Target, the beta subunit of a bacterial benzoate 1,2-dioxygenase: MTTTEPATGLDLRTVEQFLYREARYADEHRYEDWEALWTPDALYWVPANDDDADRMTQMSIIHDNRNRIATRIRQYRTGRRHSQVPASRLRRVVSNVEILGTVPGTGDTEVGANFVLVESRERGTQLWAGRYTYRLRVVDGELAMSYKKVALVDNARAIATLAFLV

Starting design, a 69-residue minibinder: YLVVIEIFNEVDDDGRNFLRGIVYIYDLDDLENPILDQEFYFYAPGRFSDKVLNDFIKQLIDYANRVIQ

Predicted starting complex, target first:
């Protein structure tokens, strides 16, 4: 059976393995390995609002280019601010992986997935859930991501500190 | 509770202007360790008007109120 590849040449199994590896690095606080997955033209985006036609008021919890990703990782490693408490114990499931098409201009493969994540701290356990959108590119024979959007189910009701790689 | 909100108008490495807001929430019994500190970012072209800034502040206050409930 021939695996159907999109215009970018990526098959679903290859895409799934990347998403699962990215999730494992994030869960296990493998910061250097996770950071190495990004292309130089990165956008890591966690919106704080539902999509809204009034762009004047649209906020993000995370909106990082490549340099700000590096800064965020350094902050997590040094324990400054809220991340100075012991790192959260994380485990997530990524599922419903879909190849959505090719991004015009870059040729990146756009991928959608759902996730559910358990965050455990001494003060209790928090459930996080939402939808990922990735844009993936092959660089020197390896997959990399140029874009990760995390649309949290509770983004309009964000009542907990996001202090980890979601 | 004590709510503290900090707002900064910054420029990132790509030359884009953004507002960075931090909401701190403290239990009155411990003013050295916030129970919450959450950053928010808002990007827009050019300089921010008072109307945009006030709306951003309102959103940060609304967020804090949802947490306190």
């Amino acid at each position: 059976m021939t695996t159907t590849e999109p215009a970018t040449g990526l098959d679903l199994r290859t895409v799934e393995q990347f998403l699962y590896r990215e999730a494992r690095y994030a869960d296990e606080h493998r910061y250097e390995d996770w950071e190495a997955l990004w292309t130089p033209d990165a956008l890591y985006w966690v919106p704080a609002n539902d999509d809204d036609a009034d762009r004047m008021t649209q906020m993000s919890i995370i909106h990082d280019n490549r340099n700000r990703i590096a800064t965020r990782i350094r902050q997590y490693r040094t324990g400054r601010r809220h991340s100075q408490v012991p790192a959260s114990r994380l485990r997530r499931v990524v599922s419903n992986v879909e190849i959505l098409g090719t991004v015009p201009g870059t040729g990146d493969t756009e991928v959608g997935a759902n996730f559910v994540l358990v965050e455990s701290r001494e003060r209790g356990t928090q459930l996080w859930a939402g939808r990922y959108t990735y844009r993936l590119r092959v660089v020197d024979g390896e997959l990399a991501m140029s874009y990760k959007k995390v649309a949290l189910v509770d983004n309009a009701r964000a009542i907990a500190t996001l202090a980890f790689l979601v | 509770y004590l709510v503290v909100i900090e707002i900064f108008n910054e420029v990132d490495d790509d030359g884009r202007n953004f507002l960075r807001g931090i909401v701190y929430i403290y239990d009155l019994d411990d003013l050295e360790n916030p129970i919450l500190d959450q950053e928010f970012y808002f990007y827009a072209p050019g300089r921010f008007s008072d109307k945009v800034l006030n709306d951003f502040i309102k959103q940060l206050i609304d967020y804090a109120n949802r947490v306190i409930q």

The site centers on a target strand, S60 to H63, which pairs with the binder's third strand. Nearby are the target's nonpolar A48 and M59, its polar N65, N67 and R68, and a stretch from A156 to L162. All structures here are computed, and every verdict on binding describes the quality of a predicted interface, untested by experiment.

Problem. The binder's loop residue D14 hydrogen-bonds to target N65. What does D14->N do?

Solution. Computed binding goes down, and the starting design stays. N14 makes no lasting target contact, and binder L36 leaves target A160. Asparagine can also form hydrogen bonds, but the charged carboxylate is probably the better acceptor here.

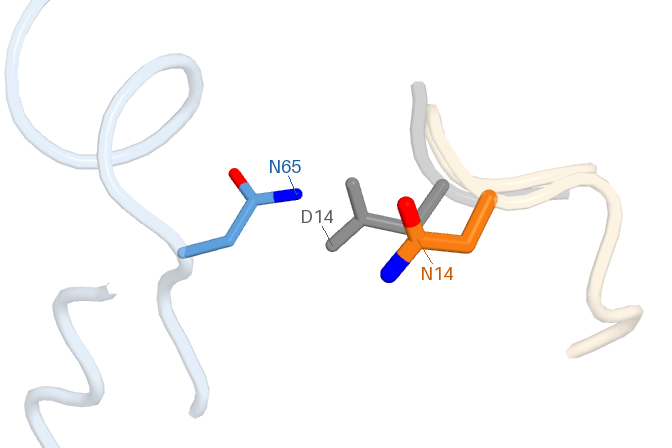
D14->N beside target N65, with the old side chain gray, the new one orange and target residues blue. The close-ups each come from a single predicted structure, whose polar contacts are dashed; the text counts only contacts that most of the models share.

Problem. Binder Y41, in the third strand, pairs its backbone with target S60, rests against I61 and R68, and hydrogen-bonds to R68. How does Y41->F fare?

Solution. The predicted effect is positive, making this the best design so far. F41 gives up the hydrogen bond to target R68, keeps the other contacts and adds target I62. A wholly nonpolar ring seems to suit this surface, even though binder R20 now lies near the like-charged target R68.

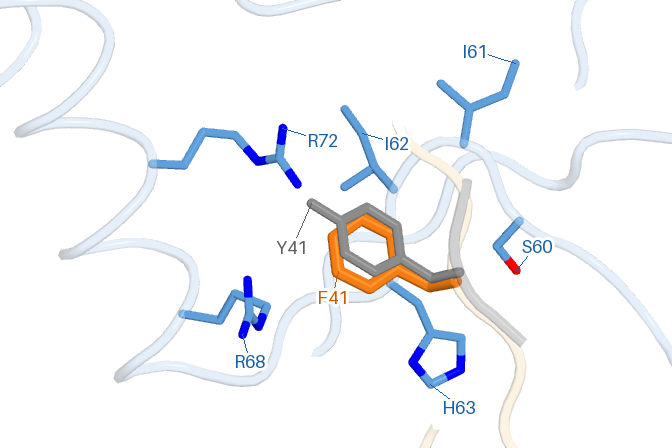
Y41->F with target S60 to H63, R68 and R72.

Problem. In this design, binder E39 on the same strand only grazes target S60, I61, R72 and R80. What follows from E39->V?

Solution. The change is predicted to be damaging and is dropped. V39 brushes only target S60 and I61. Binder Y43 and L60 gain contacts, but binder Q38 loses its hydrogen bond to the backbone of target L162. An acid may suit this arginine-rich neighborhood even without close contact.

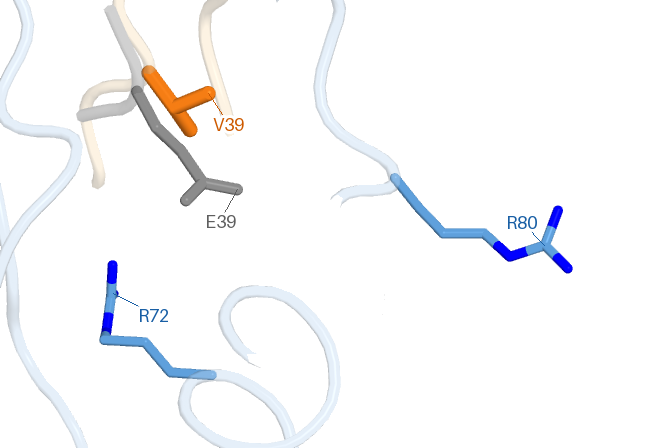
E39->V with target R72 and R80.

Problem. Y63, in the binder's helix, lightly touches target A158. What is the effect of Y63->W?

Solution. Computed binding goes down, so tyrosine stays. W63 merely skims target R157, while binder L60 settles against target M59. The larger ring apparently finds no useful place for its bulk.

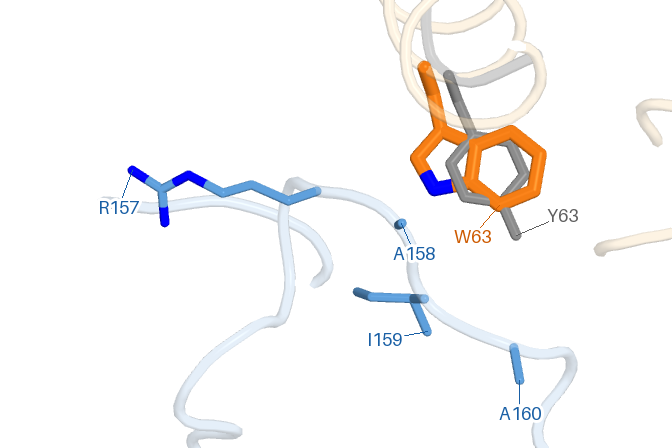
Y63->W with target R157 to A160.

Problem. What if the same binder residue, with its faint contact to target A158, undergoes Y63->Q?

Solution. The change is predicted to be tolerated, but is not carried forward. Q63 lies against target M59, and the unchanged standing suggests that this position needs no aromatic ring.

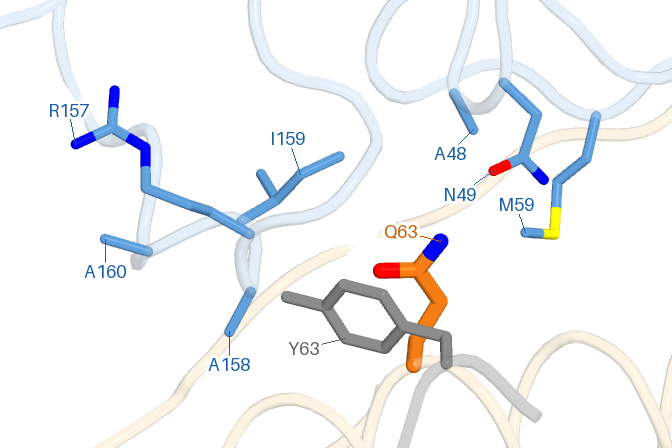
Y63->Q with target A48, N49, M59 and R157 to A160.

Problem. F40, in the binder's third strand, nestles against target A48, M59 and I61. How does F40->N compare?

Solution. The predicted effect is negative, and F40 remains. N40 reaches only target M59, which binder L60 now also meets. A small polar amide probably cannot cover this nonpolar patch as the ring does.

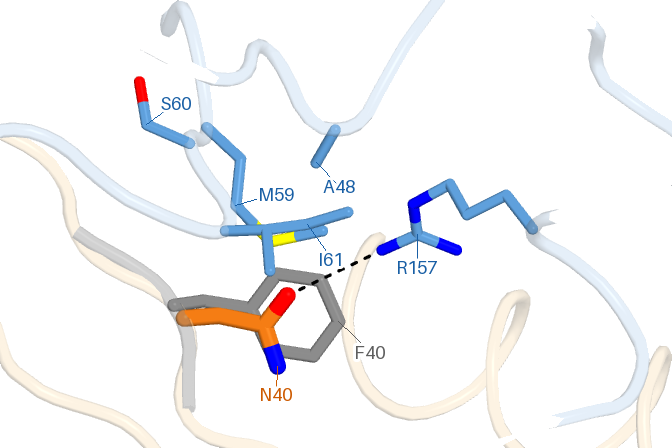
F40->N with target A48, M59, S60, I61 and R157.

Problem. L60, in the binder's helix, just reaches target M59. What happens with L60->F?

Solution. Computed binding goes down, and the variant is set aside. F60 presses against target M59, but binder F56 loses its contact there. Binder Y63 and R66 gain hydrogen bonds to the target backbone, without making up the difference. The two phenylalanines may compete for one methionine.

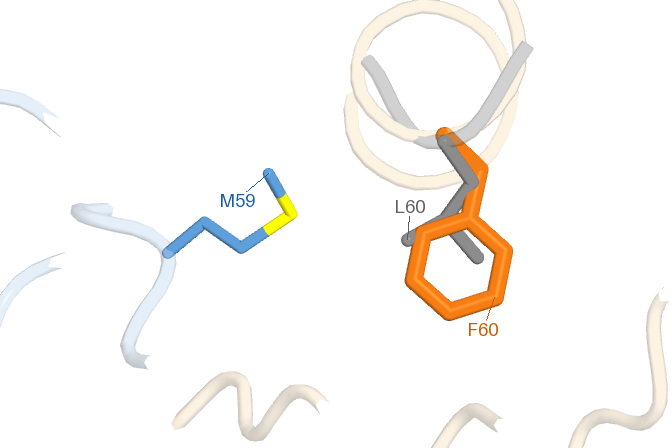
L60->F beside target M59.

Problem. Binder D37, in the third strand, forms a salt bridge with target R81, and its backbone hydrogen-bonds to target T161. What does D37->Q do?

Solution. It is predicted to be damaging and is not kept. Q37 loses both interactions and only grazes T161, while binder Q38 loses its bond to target L162. The negative charge likely helps anchor this part of the strand.

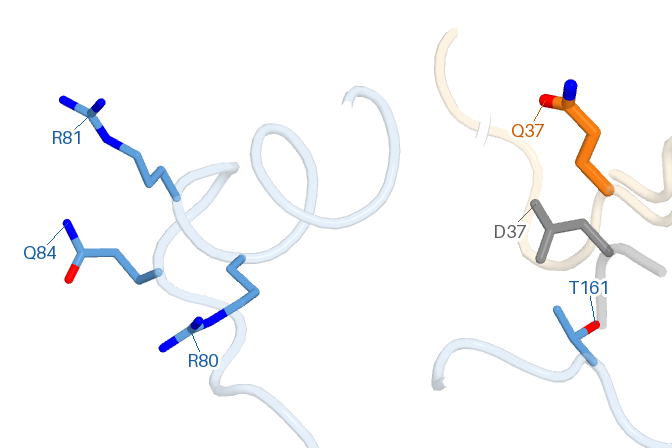
D37->Q with target R80, R81, Q84 and T161.

Problem. Starting again from binder D37 and its links to target R81 and T161, how does D37->K fare?

Solution. The predicted effect is negative, so aspartate stays. K37 has no persistent target contact, although binder D13 gains a hydrogen bond to target N65. Lysine cannot replace the salt bridge and is presumably repelled by target R81.

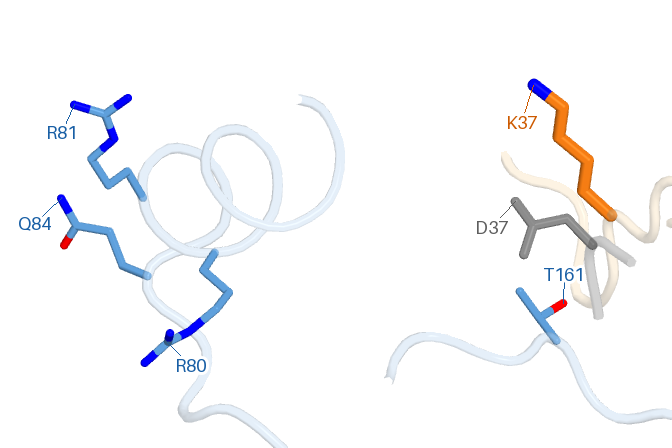
D37->K with target R80, R81, Q84 and T161.

Problem. The binder's loop residue D13 lies against target N67 and hydrogen-bonds to it. What comes of D13->S?

Solution. Computed binding holds about level, and D13 is retained. S13 keeps both interactions and adds a hydrogen bond to target N65, while binder Q59 and R66 gain bonds to target R55 and A156, respectively. A small polar group seems sufficient here, charged or not.

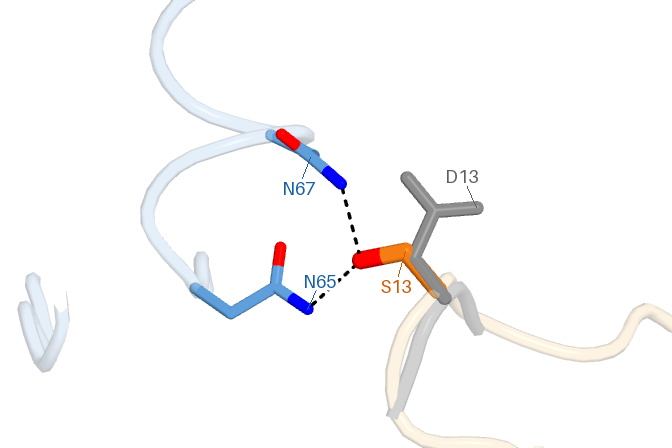
D13->S with target N65 and N67.

Problem. Binder F41 pairs with the backbone of target S60 and sits against I61, I62 and R68. What does F41->M do?

Solution. It is predicted to be tolerated, and the best design so far keeps F41. M41 preserves the backbone pairing and contacts target H63 and R68. Since methionine matches phenylalanine, which outranks tyrosine, nonpolar character appears to matter more than a ring.

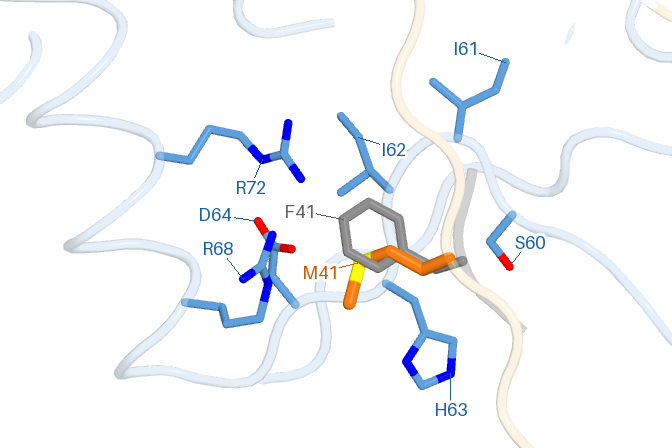
F41->M with target S60 to D64, R68 and R72.

Problem. Binder Q38, in the third strand, hydrogen-bonds to the backbone of target L162. What is the result of Q38->I?

Solution. Computed binding goes down, leaving Q38 in place. I38 meets target I159, and binder Y63 meets target A156. Isoleucine's side chain cannot form the hydrogen bond, and the new packing apparently does not repay that loss.

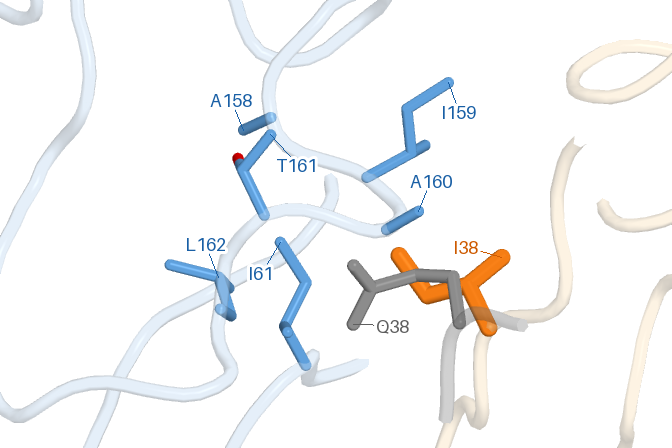
Q38->I with target I61 and A158 to L162.

Problem. Binder D37 engages target R81 through its side chain and T161 through its backbone. How does D37->P compare?

Solution. The predicted effect is strongly negative, and the change is discarded. P37 only brushes target S83 and T161, and the backbone of binder L36 bonds to T161 instead. Proline lacks both the charge and a backbone NH and tends to distort strands, which may explain why it costs more than glutamine or lysine.

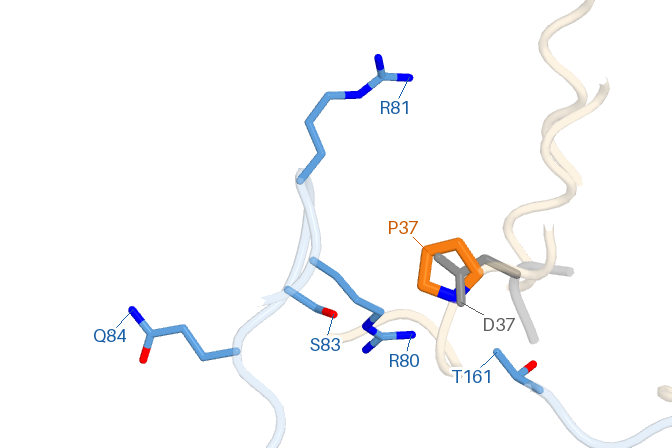
D37->P with target R80, R81, S83, Q84 and T161.

Problem. Y24, in the binder's second strand, has no consistent contact with the target. What does Y24->R do?

Solution. Computed binding goes up, and this variant becomes the best design so far. R24 has no consistent contact either. Elsewhere, binder F42 and L60 close onto target M59, binder Q59 hydrogen-bonds to that methionine's backbone, and binder R20 no longer sits near target R68. The benefit may therefore be indirect, through a shift in how the binder sits.

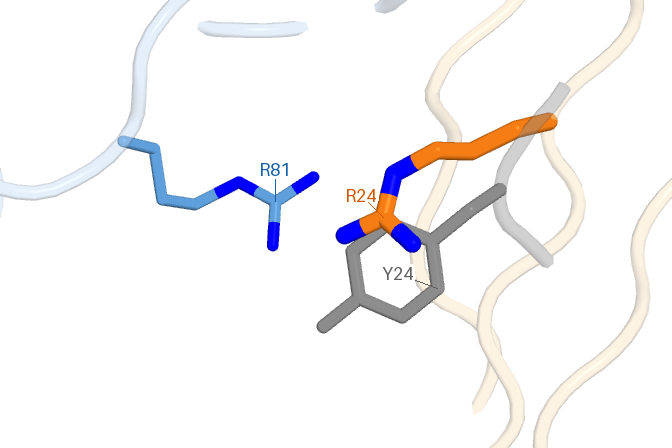
Y24->R with target R81.

Problem. The binder's loop residue A44 makes glancing contact with target M56. How does A44->F fare?

Solution. The change is predicted to be advantageous and joins the best design so far. F44 makes no stable contact with the target, so the contacts do not explain the gain.

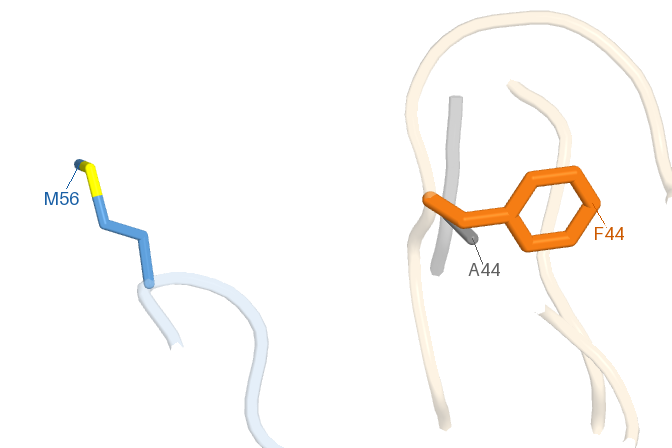
A44->F with target M56.

Problem. Binder Q38 now rests on target I61 as well as bonding to the backbone of L162. What follows from Q38->V?

Solution. Computed binding goes down sharply, so glutamine stays. V38 contacts target A160 instead, and hydrogen bonds disappear from binder D37 to target T161 and from binder D13 to target N65. As with isoleucine, a branched nonpolar side chain seems unable to replace glutamine's reach and amide.

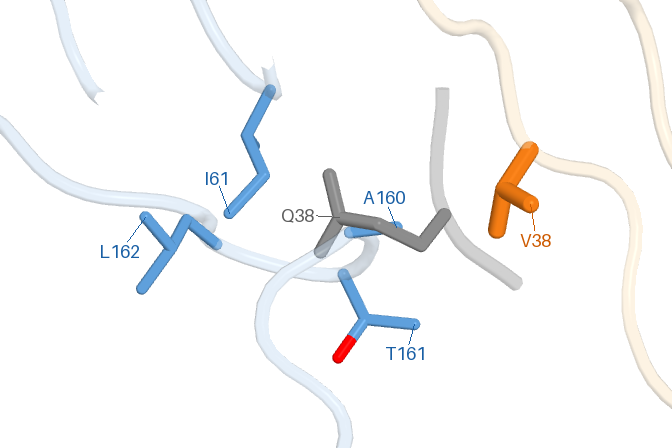
Q38->V with target I61, A160, T161 and L162.

Problem. D12, in the binder's first strand, skims target N65. What is the effect of D12->V?

Solution. It is predicted to be damaging and is dropped. V12 holds no target contact, and binder F41 loses target I61, although binder Y43 gains a bond to the backbone of target H63. The aspartate may help position the adjoining loop, but the contacts leave the cause uncertain.

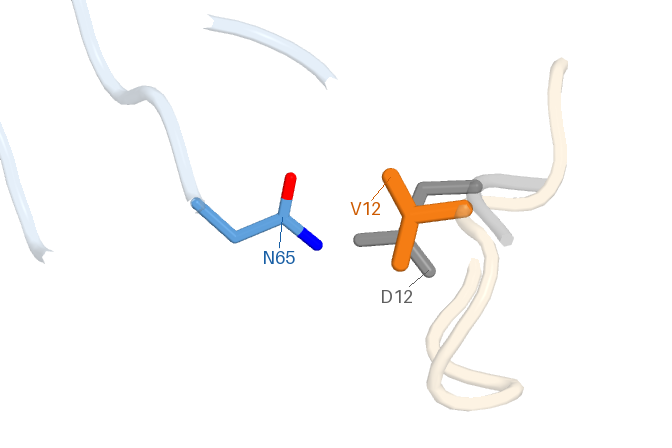
D12->V with target N65.

Problem. Binder I35, in the third strand, lightly touches target I159 and T161. What happens with I35->V?

Solution. The predicted effect is neutral, and I35 stays. V35 still grazes target T161. The carbon it lacks probably contributes little at this edge of the interface.

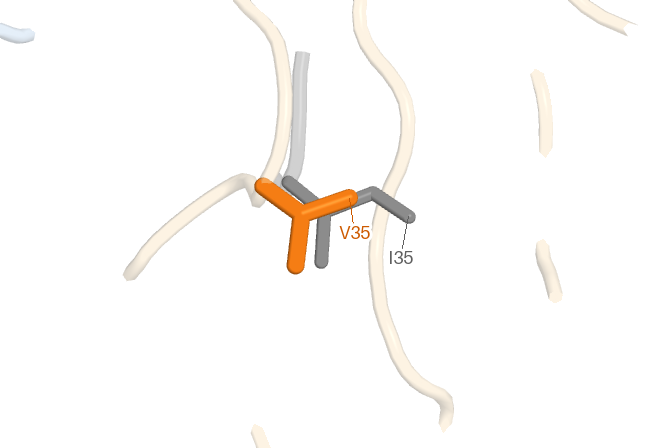
I35->V, with no target residue near enough to be drawn.

Problem. Y63, in the binder's helix, now lies against target A48 and M59. How does Y63->H compare?

Solution. Computed binding is about unchanged, and tyrosine is kept. H63 contacts target M59 and I159. Together with glutamine and tryptophan, this suggests a position that accepts smaller side chains more readily than a larger one.

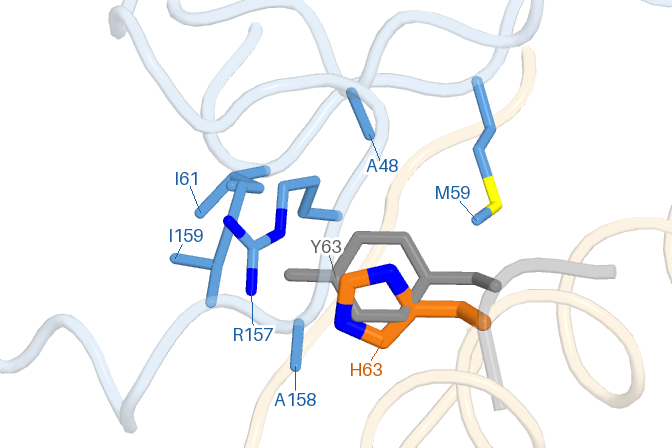
Y63->H with target A48, M59, I61 and R157 to I159.

The best design overall carries Y24->R/Y41->F/A44->F. Its computed binding is far better than that of the start, and its interface is predicted with confidence.

Its sequence: YLVVIEIFNEVDDDGRNFLRGIVRIYDLDDLENPILDQEFFFYFPGRFSDKVLNDFIKQLIDYANRVIQ

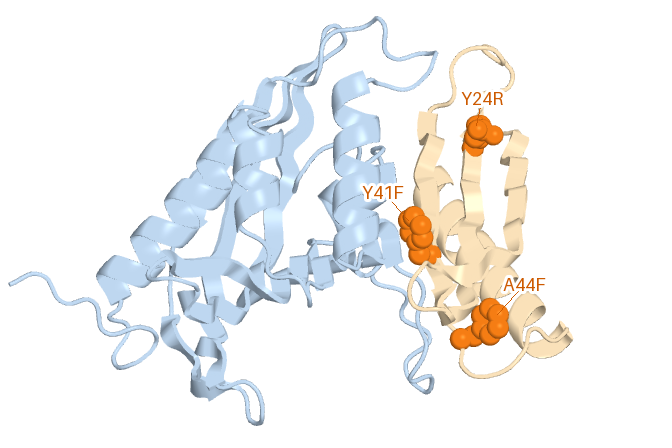
The whole final complex, with the target pale blue, the binder pale orange and the side chains from Y24->R/Y41->F/A44->F as orange spheres.

The predictions favor a binder strand that pairs with target S60 and has polar anchors followed by nonpolar side chains. Along it, they favor aspartate at 37 near target R81 and T161, glutamine at 38 for the backbone of target L162, and glutamate at 39, which forms a salt bridge with target R68 in the final design. Binder position 40 suits phenylalanine over target A48, M59 and I61, and position 41 suits phenylalanine or methionine.

Around that strand, the favored design surrounds target M59 with binder F42, F56, Q59, L60 and Y63, and meets target N65 and N67 with aspartate at 14 and a small polar residue at 13. Binder R24 and F44 are favored too, without a steady contact to explain either. The predictions argue against removing the binder's acids at 12, 14, 37 or 39, putting a small polar residue at 40, or adding bulk at 60 or 63, and most strongly against proline at 37 and valine at 38.